Engineer: The target is a DUF2622 domain-containing protein from Halomonas: MDKFIIRVVLHSADSENYERLHELMAAKRYSRQIEDVSGQIYQLPDAEYYAEKTLSAESVREEVRKLADSVVPGSFVLVTKADDISWYLQPI

The starting minibinder is: SNMTKKEAMEQILKELKEILANGGKIKSVGQLNEKYDEADDASSDAMLKIGDYIIDRDEGKLTNKEFAEKAQEALKELEEKIKQ

Predicted starting complex, target first:
Amino acid sequence: MDKFIIRVVLHSADSENYERLHELMAAKRYSRQIEDVSGQIYQLPDAEYYAEKTLSAESVREEVRKLADSVVPGSFVLVTKADDISWYLQPI
Amino acid sequence: SNMTKKEAMEQILKELKEILANGGKIKSVGQLNEKYDEADDASSDAMLKIGDYIIDRDEGKLTNKEFAEKAQEALKELEEKIKQ
Repeated sequence: MDKFIIRVVLHSADSENYERLHELMAAKRYSRQIEDVSGQIYQLPDAEYYAEKTLSAESVREEVRKLADSVVPGSFVLVTKADDISWYLQPI
Repeated sequence: SNMTKKEAMEQILKELKEILANGGKIKSVGQLNEKYDEADDASSDAMLKIGDYIIDRDEGKLTNKEFAEKAQEALKELEEKIKQ
């Protein structure tokens, strides 16, 4: 099980487009939130997601690209397989 | 709570059936995934499969009949894992 941070940019998108993206991403277990070791939950920046997958970064990228493309064609996706993650974010 | 693995699997199965009975909305699957983010492998597999089928149906890649058959197959697979 590998840890991933995903950033998606929907071109010329409105809030409805991002809401639809979030719904599709959640259905594929991509979260807008991240949990620390104490169990505290934090809000990721807009259009960033956390996932734990047994997939390669390339496979994660293609899965997310297809989802984003279904909302707004030609969107950009960046996937990072994380060895360590550290943040300062809004707790929820 | 004192919920066993089997009891958790049974609860997820119940909620998947409720989602399907209420029109199989993709938003509901996403909410279920968030609620059970630490689910066992069989339950996680069922939630992901049904989500995939809902997306395919909504995109016109599956007919309603094909969707119903695939969704029932996924539910049956989880039921069989619960009985093991």

Analyst: All structures and binding effects here are computed, not measured.

Engineer: What happens on changing the binder's asparagine 33 to aspartate?

Analyst: Asn33, in helix 2, hydrogen-bonds to the backbone of target Ala26 and Ala27, and both bonds to and rests against target Arg29. The change is expected to hurt, and leaves the binder without a reliable placement. Aspartate probably fails to replace the amide as a hydrogen-bond donor. The starting design remains the template.

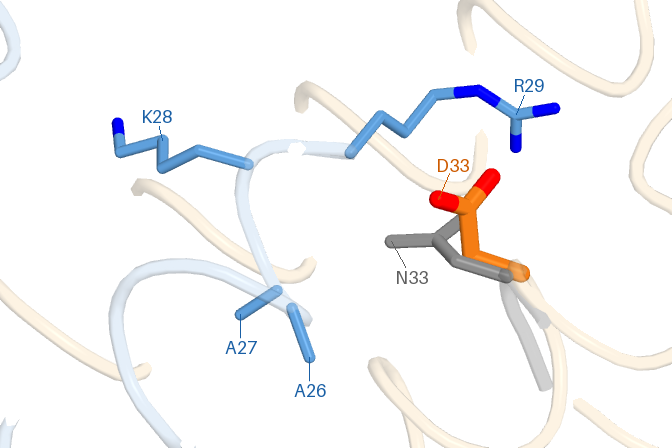
Asparagine 33 to aspartate, overlaid on the earlier pose, with the old side chain gray, the new one orange and target Ala26 to Arg29 blue. Each close-up shows one of several predicted models, with close polar atoms joined by dashes; the text counts only contacts that most of the models share.

Engineer: What about aspartate 37 to proline with glutamate 38 to histidine?

Analyst: In the binder's loop, Asp37 makes a backbone hydrogen bond to target Arg29 but lies near the target's like-charged Glu35, while Glu38 only grazes Arg29. The calculation strongly favors the pair, and both enter the template. Pro37 keeps the backbone bond, His38 hydrogen-bonds to Glu35, and binder Ser44 now meets Arg29. Relief of charge repulsion is a likely reason, though neither change can be credited alone.

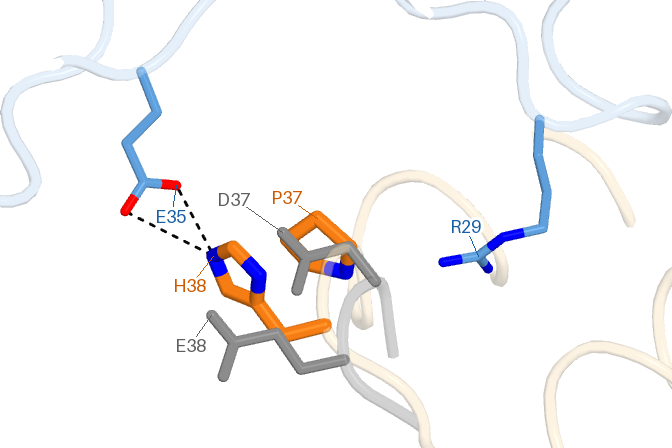
Aspartate 37 to proline and glutamate 38 to histidine, with target Arg29 and Glu35.

Engineer: And asparagine 33 to aspartate on this template?

Analyst: Asn33 still bonds to target Ala26, Ala27 and Arg29. Replacing it is strongly disfavored. No dependable pose emerges, suggesting that the new loop cannot compensate for the lost amide.

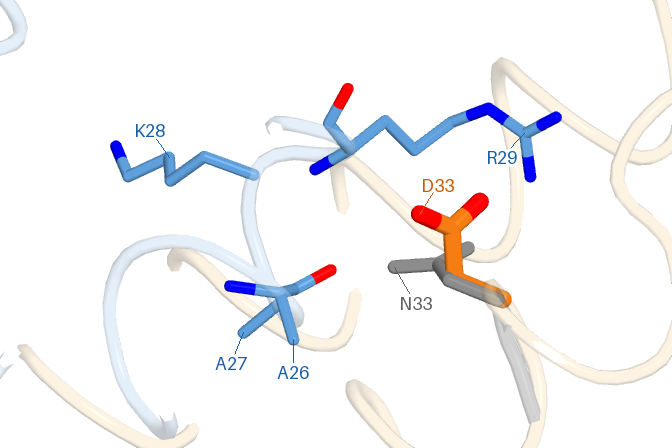
Asparagine 33 to aspartate, overlaid on the earlier pose beside target Ala26 to Arg29.

Engineer: How does isoleucine 55 to tyrosine fare?

Analyst: Ile55, in helix 3, rests against target Leu24. This change is expected to hurt badly. Tyrosine reaches target Leu24, Lys28 and Leu67, but binder Ser44 loses target Arg29. The larger ring may shift how the helix sits.

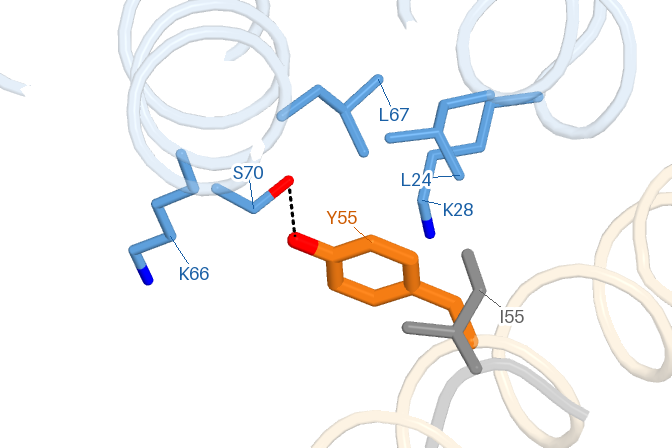
Isoleucine 55 to tyrosine, with target Leu24, Lys28 and Leu67.

Engineer: What does leucine 48 to tyrosine do?

Analyst: Leu48, also in helix 3, lies against target Lys28 and Arg29. The calculation strongly disfavors tyrosine. It keeps Lys28 and hydrogen-bonds to target Glu63, but both it and binder Ser44 lose Arg29. The new bond apparently cannot repay that packing.

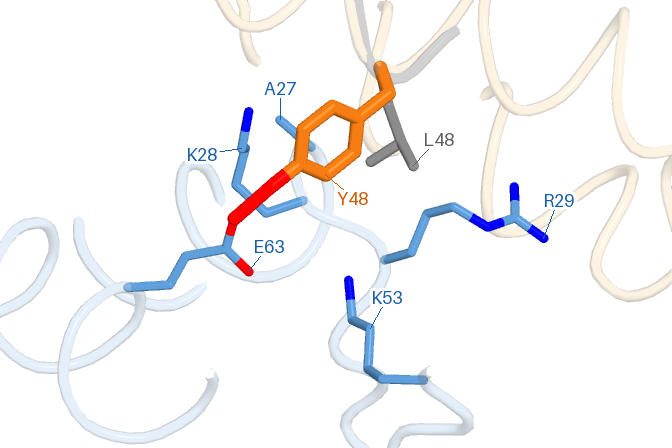
Leucine 48 to tyrosine, with target Lys28, Arg29 and Glu63.

Engineer: This round changes glycine 30 to tryptophan. What follows?

Analyst: Gly30, in helix 2, just brushes target Ala26 and Ala27. Tryptophan is expected to hurt greatly. The binder's placement becomes uncertain, plausibly because so large a ring has no room there.

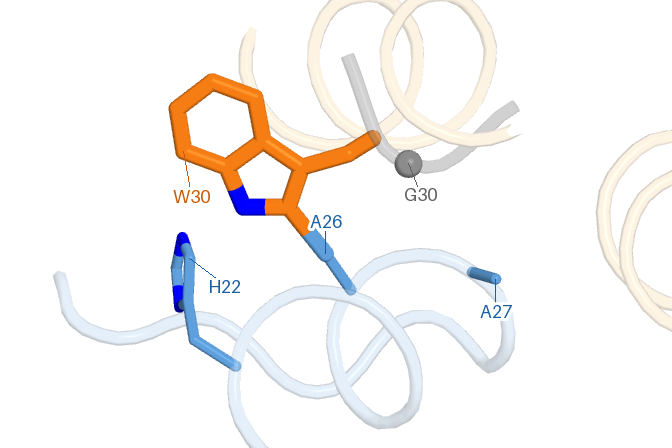
Glycine 30 to tryptophan, with target His22, Ala26 and Ala27.

Engineer: And tyrosine 36 to glutamine with alanine 39 to glutamine?

Analyst: Both sit in the loop, where Tyr36 makes a backbone hydrogen bond to target Arg29 and Ala39 scarcely reaches it. The pair is strongly disfavored. The model finds no convincing arrangement; the loop may lose its shape, but either change could be responsible.

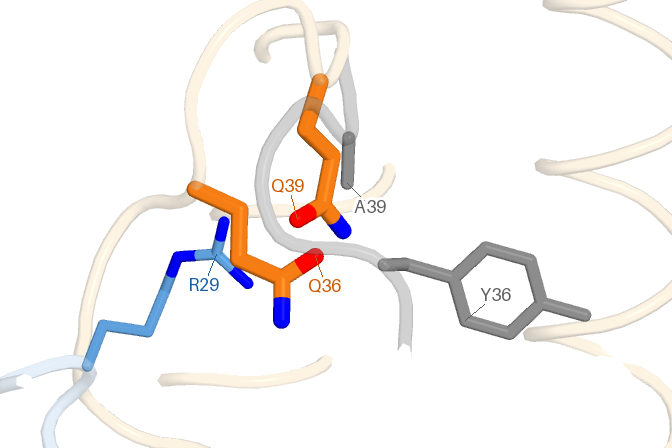
Tyrosine 36 to glutamine and alanine 39 to glutamine, overlaid on the earlier pose beside target Arg29.

Engineer: What about leucine 48 to isoleucine?

Analyst: Leu48 spans target Lys28 and Arg29. Its isomer is expected to hurt considerably. Isoleucine retains only Arg29, whereas tyrosine retains Lys28, so leucine's shape seems suited to covering the nonpolar stems of both.

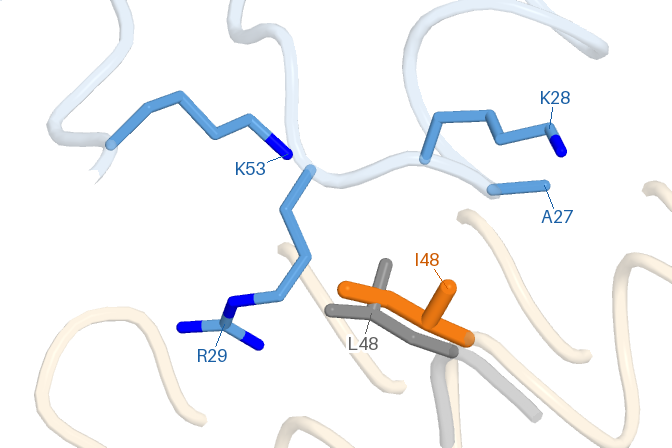
Leucine 48 to isoleucine, with target Lys28 and Arg29.

Engineer: How about the binder's lysine 27 to histidine?

Analyst: Lys27, in helix 2, leans on target Glu23. The calculation is essentially indifferent, so the template keeps lysine. Histidine holds that contact and adds a hydrogen bond, and binder Ile26 also meets Glu23. These gains may merely offset losing lysine's positive charge near an acid.

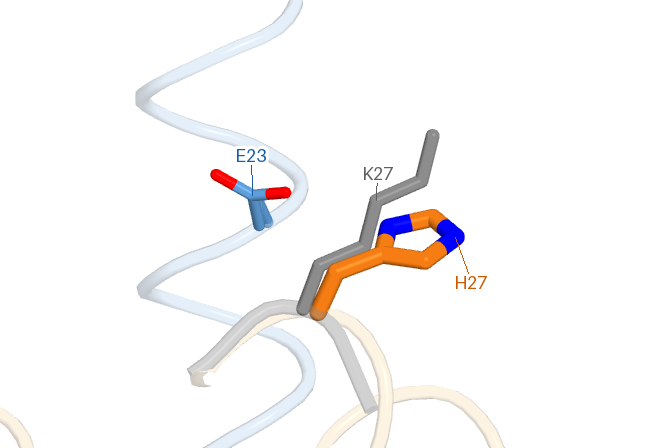
Lysine 27 to histidine, with target Glu23.

Engineer: What comes of proline 37 to alanine?

Analyst: Pro37 makes a backbone hydrogen bond to target Arg29. Alanine is disfavored. The bond survives, but binder Ser44 slips off Arg29. Proline's rigid ring may help organize the loop, beyond simply being uncharged.

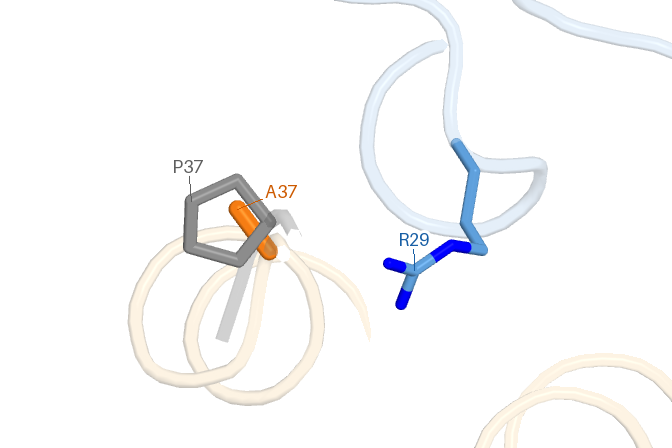
Proline 37 to alanine, with target Arg29.

Engineer: And glutamate 34 to lysine?

Analyst: Glu34, in helix 2, sits against target Ala26. Reversing its charge is expected to hurt. Lysine only skims target Gln33, so the lost Ala26 contact may be the cost.

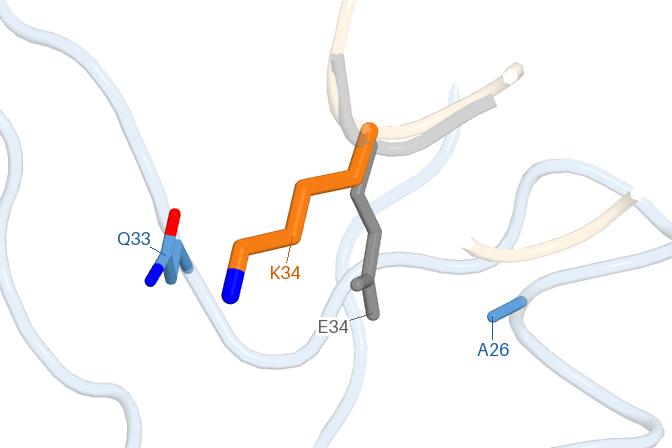
Glutamate 34 to lysine, with target Ala26 and Gln33.

Engineer: What does serine 44 to glutamine do?

Analyst: Ser44, in helix 3, touches target Arg29. Glutamine is favored by the calculation and joins the template. Its partner is still Arg29, so the contacts alone don't explain the gain, though a longer side chain might cover the arginine better.

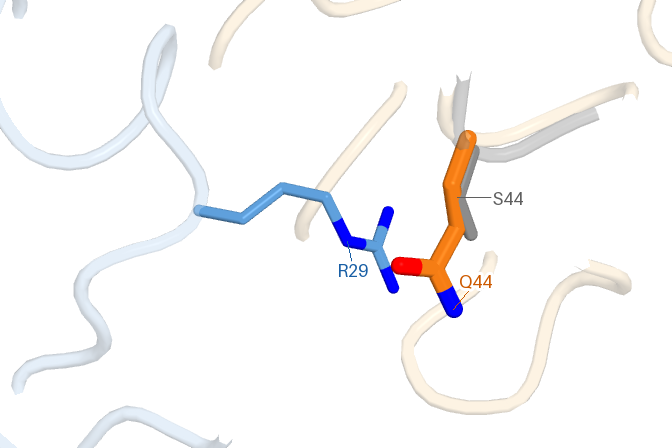
Serine 44 to glutamine, with target Arg29.

Engineer: With Gln44 in place, how does proline 37 to alanine fare?

Analyst: Pro37 still has its backbone bond to target Arg29. Here alanine is strongly disfavored. The binder has no trustworthy placement, again consistent with proline steadying the loop.

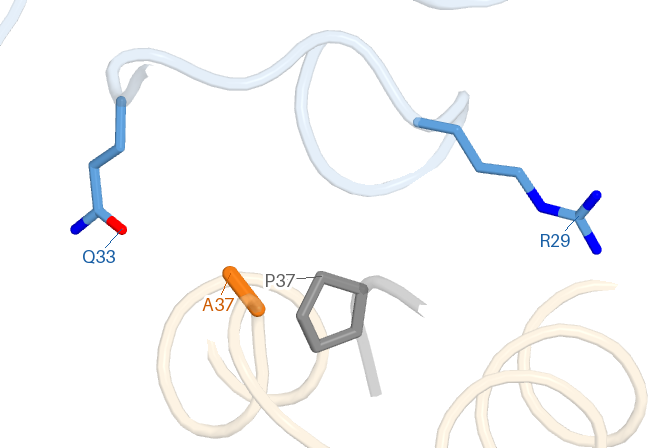
Proline 37 to alanine, with target Arg29 and Gln33.

Engineer: And isoleucine 55 to tyrosine on this template?

Analyst: Ile55 contacts target Leu24. The change is expected to hurt. Tyrosine adds target Leu67, but binder Val29 loses target Ala27. In both rounds with this ring, a contact disappears elsewhere, which suggests excess bulk.

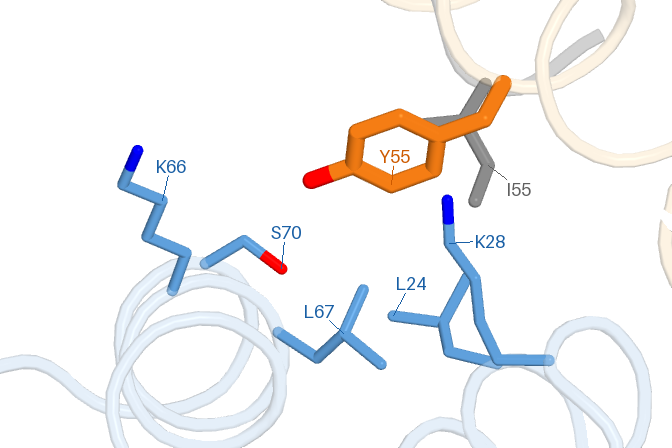
Isoleucine 55 to tyrosine, with target Leu24, Lys28 and Leu67.

Engineer: What about tyrosine 36 to arginine with aspartate 52 to phenylalanine?

Analyst: Tyr36 has its backbone bond to target Arg29, and Asp52, in helix 3, forms a salt bridge with target Lys28. The calculation heavily disfavors the pair. The pose becomes unreliable, perhaps through losing the bridge, putting positive charge near Arg29, or both.

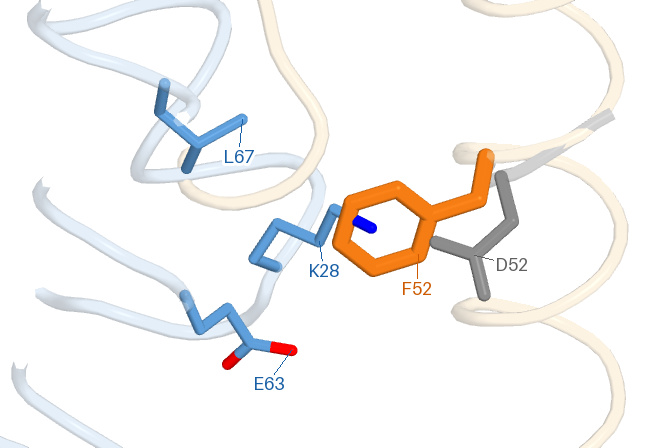
Aspartate 52 to phenylalanine, overlaid on the earlier pose beside target Lys28.

Engineer: This round changes glycine 51 to alanine. What follows?

Analyst: Gly51, in helix 3, has no consistent target contact. Alanine is expected to help and is carried into the template. It nestles against target Ala27, although binder Glu34 loses target Ala26. The methyl group probably fills a small gap and may also stabilize the helix.

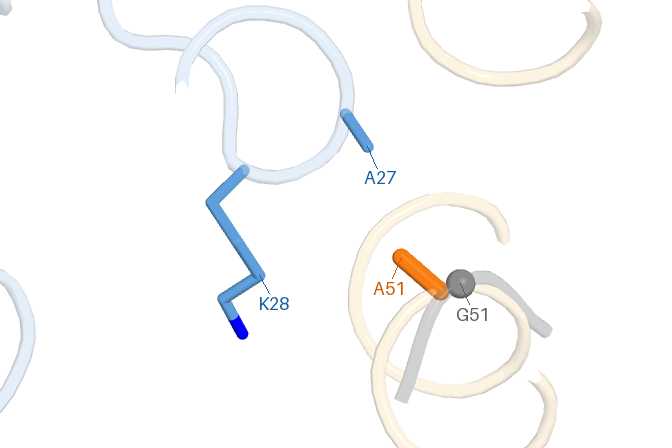
Glycine 51 to alanine, with target Ala27 and Lys28.

Engineer: How about tyrosine 36 to phenylalanine?

Analyst: Tyr36 engages target Arg29 through a backbone hydrogen bond. Removing its hydroxyl is strongly disfavored. Phenylalanine keeps that bond, so the contacts leave this result unexplained.

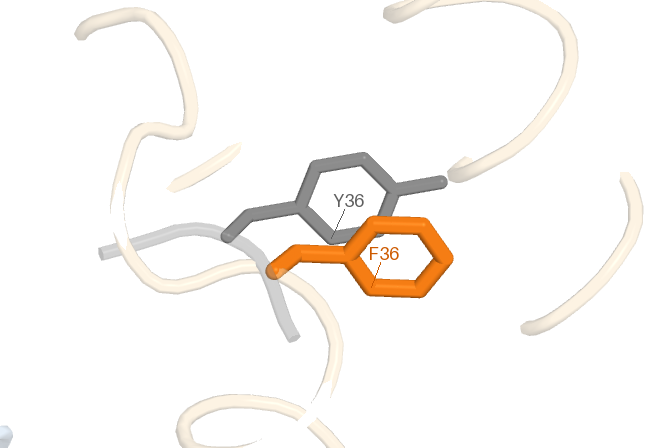
Tyrosine 36 to phenylalanine, with no target residue near enough to draw.

Engineer: And asparagine 33 to aspartate, now alongside Gln44 and Ala51?

Analyst: Asn33 retains its bonds to target Ala26, Ala27 and Arg29. Aspartate is expected to hurt severely. Once more the model cannot place the binder with confidence, which points to a need for the amide.

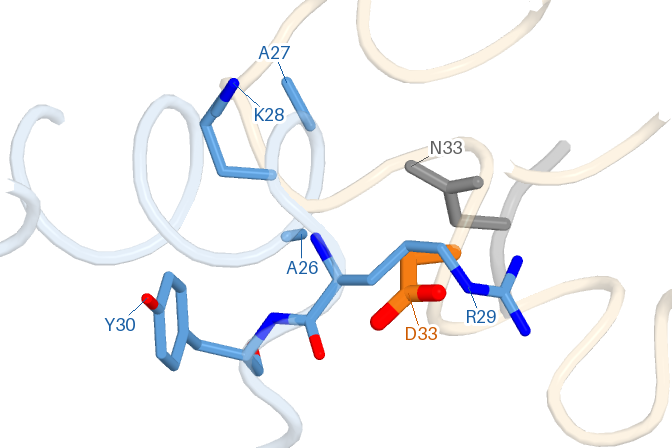
Asparagine 33 to aspartate, overlaid on the earlier pose beside target Ala26 to Tyr30.

Engineer: What does aspartate 52 to leucine do?

Analyst: Asp52 pairs its charge with target Lys28. Leucine is strongly disfavored by the calculation. No clear pose remains, probably because a nonpolar side chain cannot replace the salt bridge.

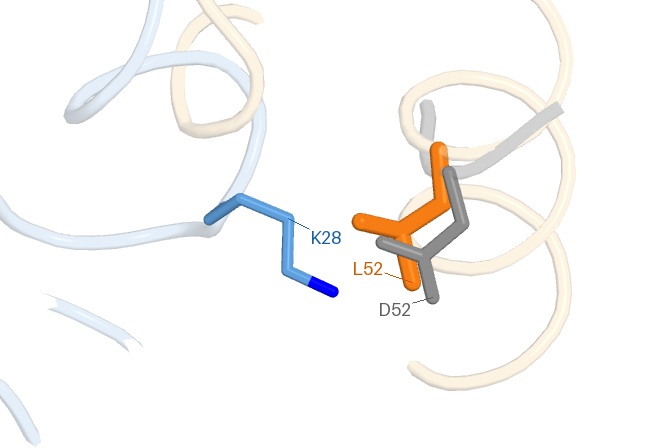
Aspartate 52 to leucine, overlaid on the earlier pose beside target Lys28.

Engineer: Which design comes out best overall?

Analyst: The template carrying aspartate 37 to proline, glutamate 38 to histidine, serine 44 to glutamine and glycine 51 to alanine. It is strongly favored over the start, and its interface is predicted with confidence. Its sequence is: SNMTKKEAMEQILKELKEILANGGKIKSVGQLNEKYPHADDASQDAMLKIADYIIDRDEGKLTNKEFAEKAQEALKELEEKIKQ

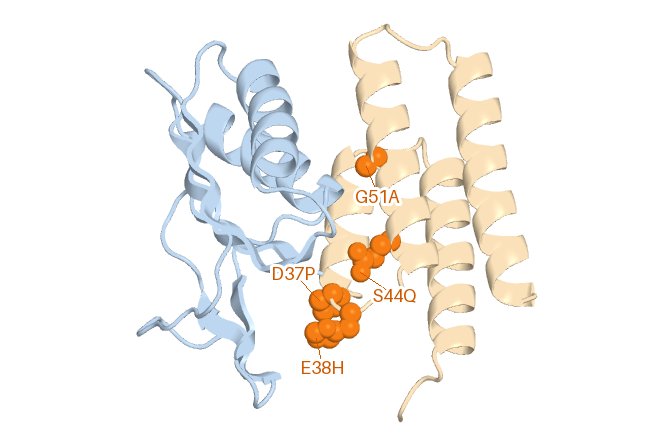
The whole final complex, with the target pale blue, the binder pale orange and side chains that differ from the start as orange spheres.

Engineer: So what does this target want from a binder?

Analyst: The predictions favor a close fit around target Ala26 to Arg29. In the binder's helix 2, that means the neutral amide of Asn33 bonding to this stretch, with Ile26 and Val29 against target Ala27, and lysine or histidine at position 27 beside target Glu23.

In the loop, they favor Tyr36, hydroxyl included, and a rigid Pro37, both making backbone bonds to target Arg29. Pro37 with His38 is preferred to an acidic pair near target Glu35.

In helix 3, they favor Gln44 on target Arg29, Leu48 across target Lys28 and Arg29, a small Ala51 on target Ala27, an acidic Asp52 opposite target Lys28, and an aliphatic Ile55 on target Leu24.

They argue against aspartate at binder position 33, lysine at 34, a nonpolar residue at 52, isoleucine at 48, and bulky rings at 30, 48 or 55, even where a ring reaches new target residues.